Nanobody design against a Bacteriovoracales STAS/SEC14 domain-containing protein

The starting design is a 126-residue nanobody (VHH) that lies across helices of its target, a STAS/SEC14 domain-containing protein from Bacteriovoracales, with CDR3 reaching a neighbouring strand. Every structure and binding outcome described here is a computational prediction, not a measurement.

Target sequence: MFEVKESSANYLDVKVTGKVDKAEYRKILTELEDKLKFTDEVDLLVDMSDLDKMTFGAMWEDLKFDVKNFRVIRKFAIIGNEDDRGVLATISEPFVTDEARFFPISKVESARSWIK

Starting design: QVQLQESGGGLVQAGGSLTLSCAVSGLTSDNVILGWFRQAPGKEREFVAAITRNGGGTYYTDSVKGRFTISRDNAKNTVFLQMNSLKPEDTAVYYCAAYEYDIDDETGRIRGYEYWGQGTQVTVSS

Numbering is sequential along each chain rather than following an antibody scheme, and all mutations are in the binder. Binder I33, F37, F47 and Y99 surround target W60, while Y59 rests on target F56 and V87. In CDR3, G108 and I110 form backbone hydrogen bonds with target F102 and A100, and D105, R109 and E114 make salt bridges with target R85, E99 and K64, respectively.

1. I103V underperforms the starting design in silico. In CDR3, I103 lies against target R85 and F102 and hydrogen-bonds to R85 through its backbone. The variant has no reliable pose. Valine is one carbon shorter, so it may fill this space less well.

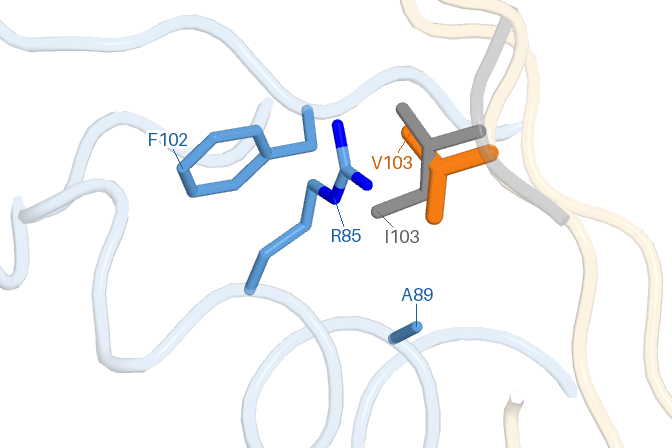
Binder I103V beside target R85, A89 and F102, with the old side chain gray, the new one orange and target residues blue. In every panel, a dashed line is a polar contact in that particular model; the text follows the consensus of the predictions, so the two can differ.

2. T52Y+Y59T is predicted to diminish binding relative to the starting design. Both sites are in CDR2, where T52 makes no lasting contact and Y59 covers target F56 and V87. The pair adds a ring at one site and removes one at the other. With no dependable placement for the variant, their effects cannot be separated.

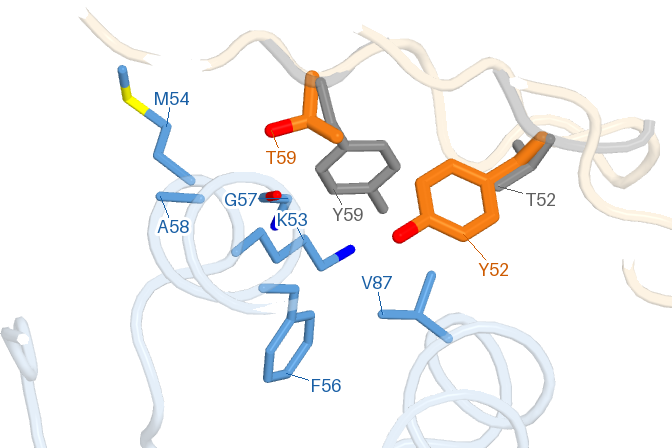
T52Y+Y59T laid onto the earlier pose, near target K53, M54, F56, G57 and V87.

3. N54R+Y101N also underperforms the starting design in silico. N54 in CDR2 has no steady partner, and Y101 in CDR3 leans on target G86. The mutations add a positive charge and trade a ring for a small amide, but the resulting pose is too uncertain to show which matters.

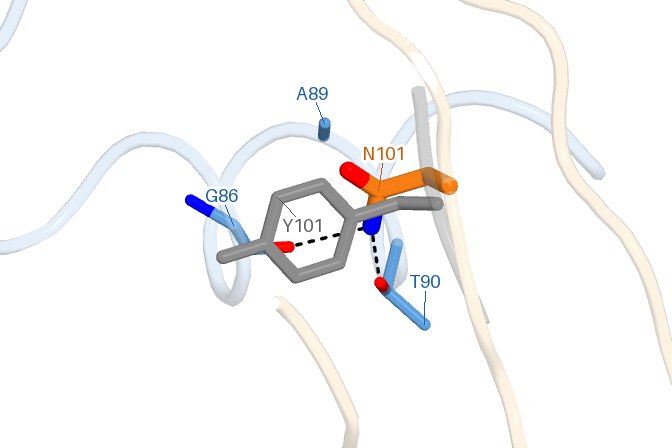
Y101N with target G86, A89 and T90.

4. N31D+I33L+N54R+Y101N outperforms the starting design by a wide margin in silico and becomes the best design so far. In CDR1, D31 forms a salt bridge with target R85 where N31 had no stable contact, and L33 keeps target W60 while exchanging G86 and V87 for T90. R54 reaches target D83, though it also nears the like-charged R85. N101 goes beyond the tyrosine's simple packing, touching target A89 and hydrogen-bonding to T90 and the G86 backbone. Binder E44 leaves target F65, and I103 loses its hydrogen bond. Since trial 3 had the same two mutations outside CDR1, the difference comes from adding N31D+I33L, perhaps by anchoring R85.

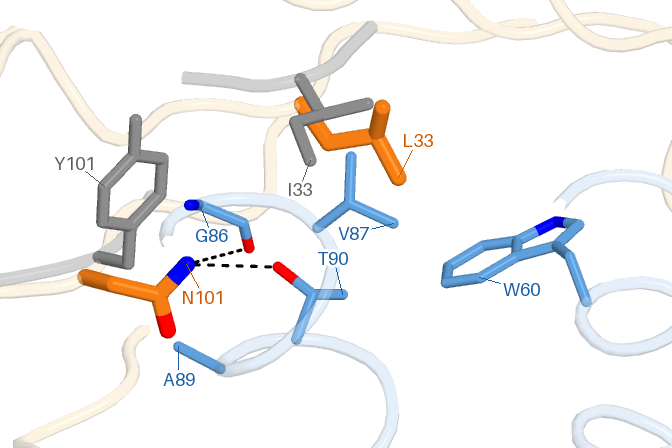
I33L and Y101N with target W60, G86, V87, A89 and T90.

5. Y99F is predicted to boost binding over the best design so far and is carried forward. Y99 in CDR3 touches target W60 and T90, whereas F99 keeps only T90, and binder F37 loses its contact with target K64. Removing a hydroxyl may suit these largely nonpolar surroundings, but the contacts do not explain the gain.

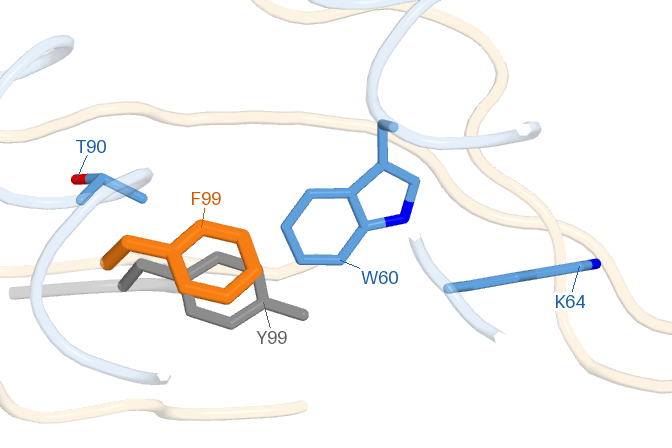
Y99F with target W60, K64 and T90.

6. Y59N+G108S falls far below the best design so far in silico and yields no trustworthy pose. Y59 had rested on target V87, and G108 had paired with the backbone of target F102. Asparagine offers less nonpolar surface, while serine may restrict a backbone shape that glycine allows. Either could be responsible.

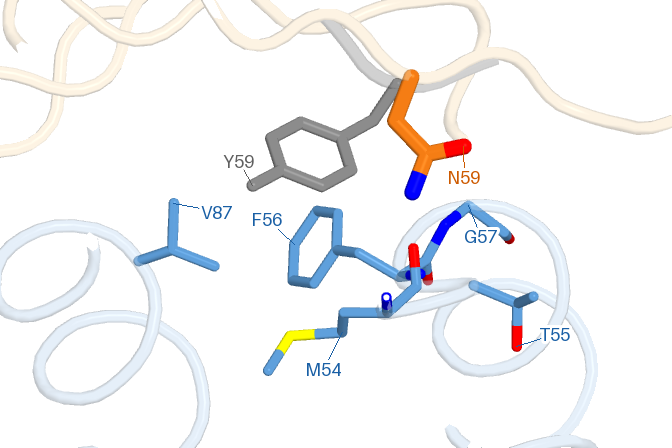
Y59N laid onto the earlier pose, near target M54, T55, F56, G57 and V87.

7. T52Y+G57S outperforms the best design so far in silico, and both mutations are kept. T52 now touches only target V87, but Y52 spreads over D84, G86 and V87 and hydrogen-bonds to the G86 backbone. Binder position 57 has no steady contact before or after, and R54 leaves target D83. The tyrosine is the likelier contributor, although it is not tested alone. Unlike in trial 2, it has Y59 and the mutations of trials 4 and 5 alongside it.

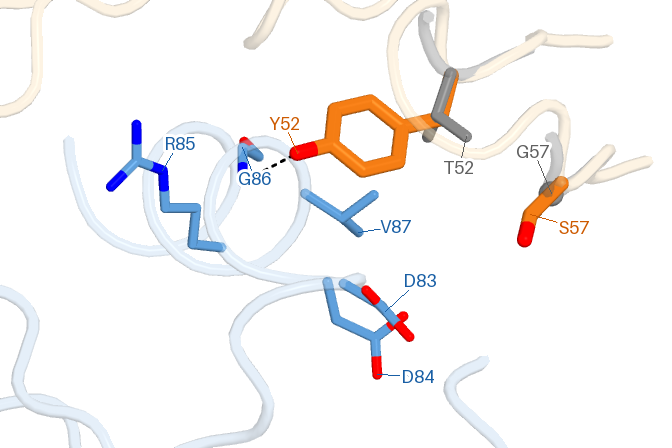
T52Y+G57S with target D83, D84, R85, G86 and V87.

8. Y59V+I103D+G108W+R109E is predicted to diminish binding sharply against the best design so far, and no clear pose emerges. The original residues engage target F56 and V87 (Y59), R85 (I103), F102 (G108) and E99 (R109). Glutamate would turn the E99 salt bridge into a repulsion, and tryptophan could crowd the backbone pairing, but no single cause can be assigned among four mutations.

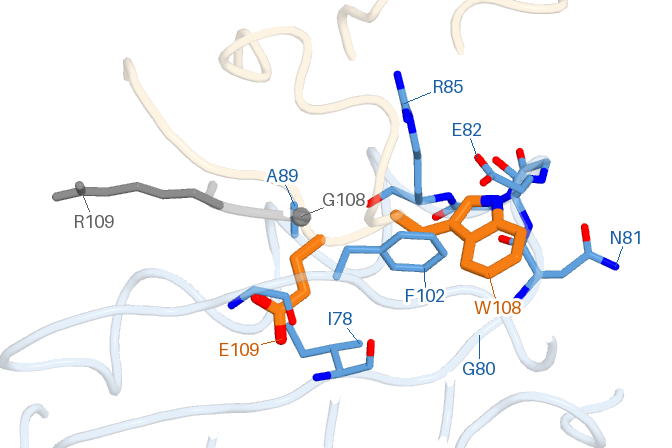
G108W and R109E laid onto the earlier pose, near target I78, D83, R85, A89, R101 and F102.

9. R109A+I110Q underperforms the best design so far heavily in silico. R109 pairs with target E99, while I110 nestles among target A89, A100, R101 and F102. The variant cannot be placed with confidence, plausibly because alanine removes the charge and glutamine puts a polar group where a hydrophobic one fits.

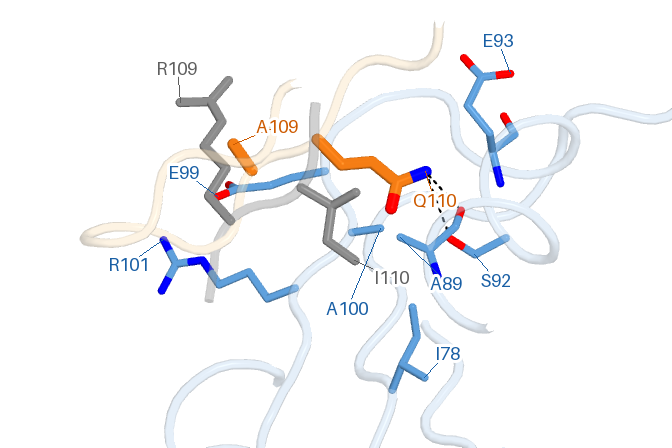
R109A+I110Q with target I78, A89, E93, E99, A100 and R101.

10. D31Y+Y59L is predicted to bind much more weakly than the best design so far. Tyrosine cannot reproduce the salt bridge from D31 to target R85, and leucine presents a different shape from Y59 to target F56 and V87. The pose is unresolved, so the share of each mutation is unknown.

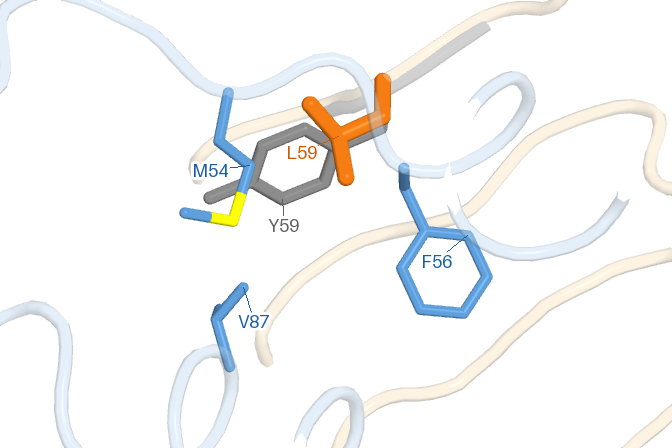
Y59L laid onto the earlier pose, near target M54, F56 and V87.

11. I103T+T107N trails the best design so far by a long way in silico. I103 lies against target R85, but T103 holds no steady contact. Position 107, also in CDR3, only grazes target R101 and F103 with either side chain. Binder D31 loses its packing on R85, and Y52 loses target D84 and its hydrogen bond to G86. Together with trial 1, this suggests that shrinking residue 103 unsettles the region around R85.

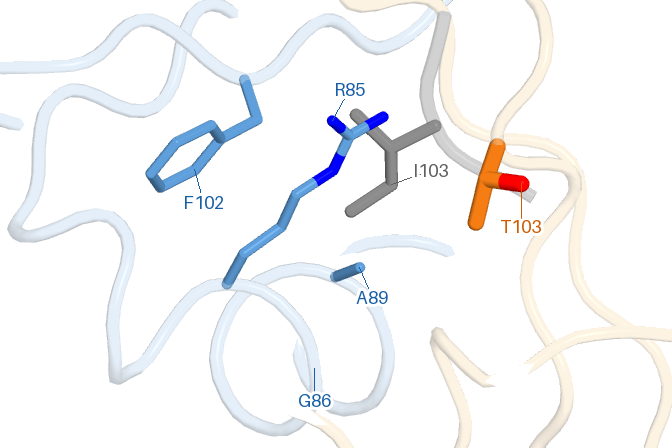
I103T with target R85, G86, A89 and F102.

12. D31G+Y52F is predicted to diminish binding greatly compared with the best design so far, leaving no credible pose. Glycine gives up the salt bridge to target R85. Phenylalanine retains the ring that covers target D84, G86 and V87 but has no hydroxyl to offer the G86 backbone. Two polar interactions are thus at stake at once.

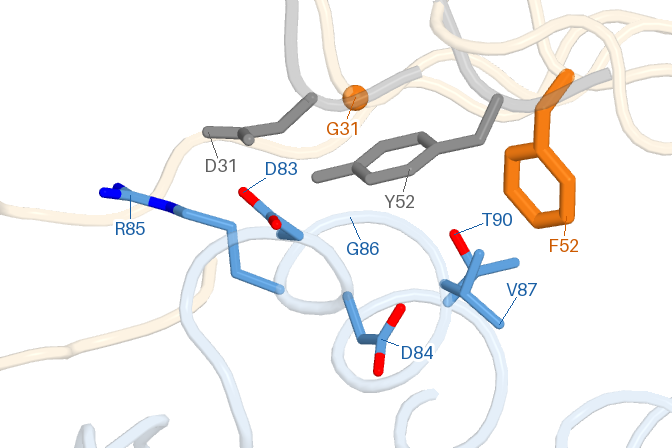
D31G+Y52F with target D83, D84, R85, G86, V87 and T90.

13. N101T+D105Y substantially underperforms the best design so far in silico. T101 still touches target A89 but lacks the asparagine's hydrogen bonds to G86 and T90. Y105 replaces the salt bridge to target R85 with a hydrogen bond and adds a backbone hydrogen bond to target K107. Binder I103 gains target F102, while R109 nears the like-charged target R101. The new contacts apparently fail to offset the lost polar ones.

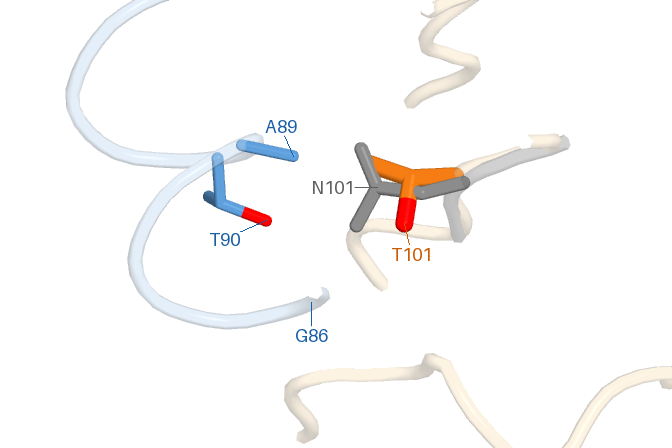
N101T with target G86, A89 and T90.

14. Y59T is predicted to diminish binding steeply relative to the best design so far. Threonine keeps target F56 and adds packing and a backbone hydrogen bond at target G57, while binder Y52 picks up target D83. However, position 59 no longer reaches target V87, and in this setting the lost ring seems to outweigh those additions.

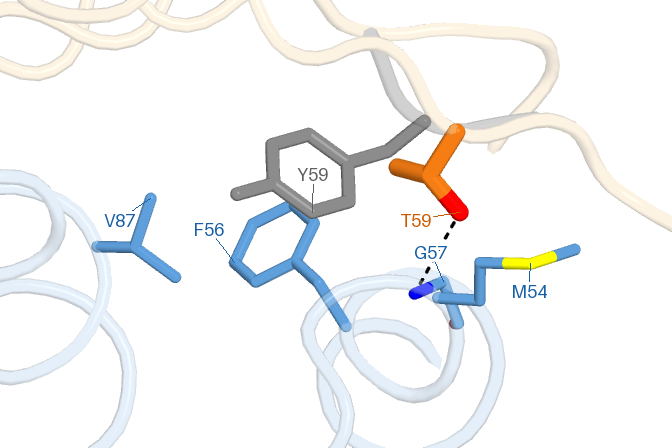
Y59T with target M54, F56, G57 and V87.

15. G55D+Y59T outperforms the best design so far in silico and takes its place. Where G55 in CDR2 had no stable contact, D55 forms a salt bridge with target K53, despite lying near the acidic target D84. T59 again gives up target V87, but now sits against M54, F56 and G57 and hydrogen-bonds to the M54 backbone. Binder Y52 adds target K53 and a hydrogen bond to the D83 backbone, and F47 gains a backbone hydrogen bond to target E61. Only G55D distinguishes this from trial 14, so the aspartate probably settles CDR2 in a position that suits threonine.

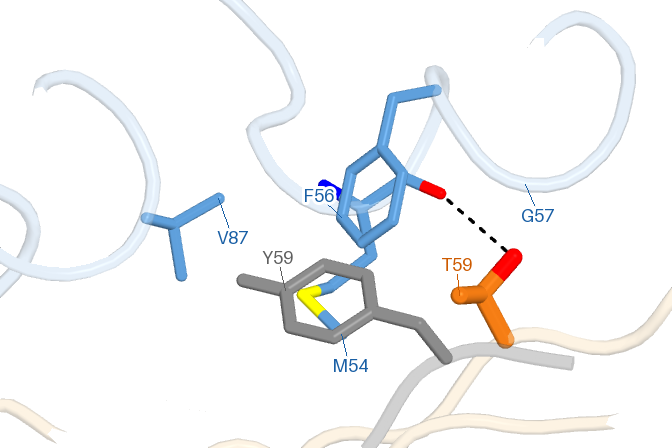
Y59T with target M54, F56, G57 and V87.

16. Y52E+T59H markedly underperforms the best design so far in silico. Y52 spans target K53, M54, D83, D84, G86 and V87, with two hydrogen bonds to the backbone. E52 forms a salt bridge with K53 but otherwise touches only V87 and brings its charge close to D84. H59 retains just target F56, losing the threonine's hydrogen bond to M54. A new bond from binder T61 to target E61 does not appear to make up for these losses.

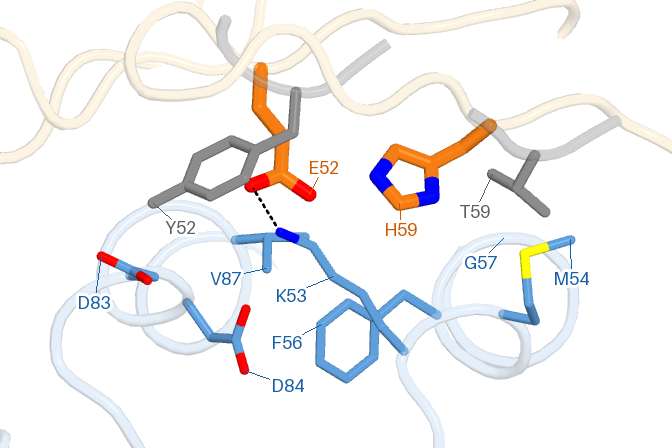
Y52E+T59H with target K53, M54, F56, G57, D83, D84 and V87.

17. Y52E+G108Y is predicted to cut binding severely against the best design so far, and its pose is uncertain. Glutamate again removes the broad ring contact beside target D83 and D84. Tyrosine adds bulk where G108 pairs with the target F102 backbone, which may compound the problem.

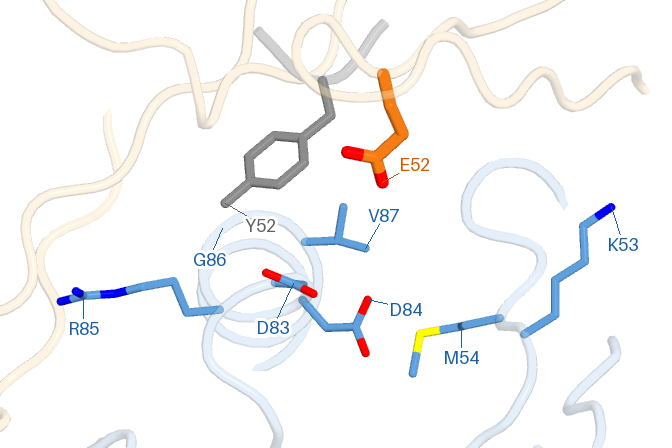
Y52E with target K53, M54, D83, D84, R85, G86 and V87.

18. T58I+I103F performs on a par with the best design so far in silico and is not carried forward. Position 58 in CDR2 merely brushes target M54 either way. F103 keeps the isoleucine's contact with target R85 and adds A89 and F102. The site seems to accept a larger hydrophobic residue, though the pair brings no net gain.

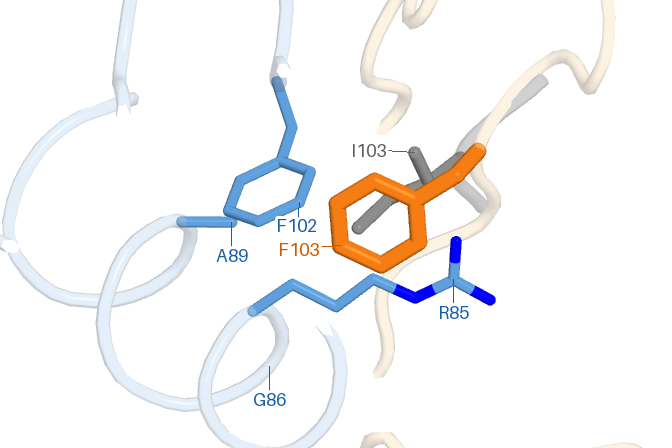
I103F with target R85, G86, A89 and F102.

The best design overall comes from trial 15 and carries N31D+I33L+T52Y+N54R+G55D+G57S+Y59T+Y99F+Y101N. It far outperforms the starting design in silico, and its interface is predicted with confidence.

Final design: QVQLQESGGGLVQAGGSLTLSCAVSGLTSDDVLLGWFRQAPGKEREFVAAIYRRDGSTTYTDSVKGRFTISRDNAKNTVFLQMNSLKPEDTAVYYCAAFENDIDDETGRIRGYEYWGQGTQVTVSS

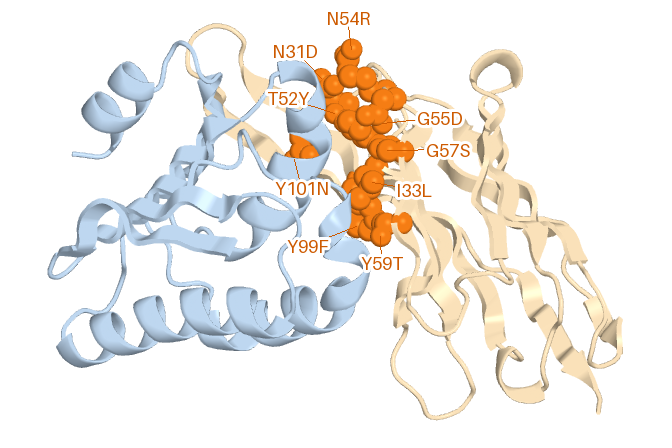
The final complex, with the target pale blue, the binder pale orange and side chains that differ from the start as orange spheres.

The predictions favor a binder that covers target F56 and W60 with hydrophobic side chains, here L33, F37, F47 and F99, and grips the target stretch from D83 to T90. That grip uses an acidic residue at binder position 31 for R85, tyrosine at 52 and asparagine at 101 for packing and hydrogen bonds to the target backbone, and isoleucine or phenylalanine at 103. Threonine at binder position 59 is favored only together with D55, which pairs with target K53. Without D55, tyrosine does better there.

Along the target strand, the predictions favor keeping binder G108 for backbone pairing, a positive charge at 109 for target E99 and a hydrophobic residue at 110, while binder E114 holds target K64. They argue against shrinking 103, enlarging 108, putting an acid at 52 or 109, making 110 polar, or giving up the polar contacts at 31, 52 and 101. Most of these cautions come from combined mutations, so they are less certain for any one position.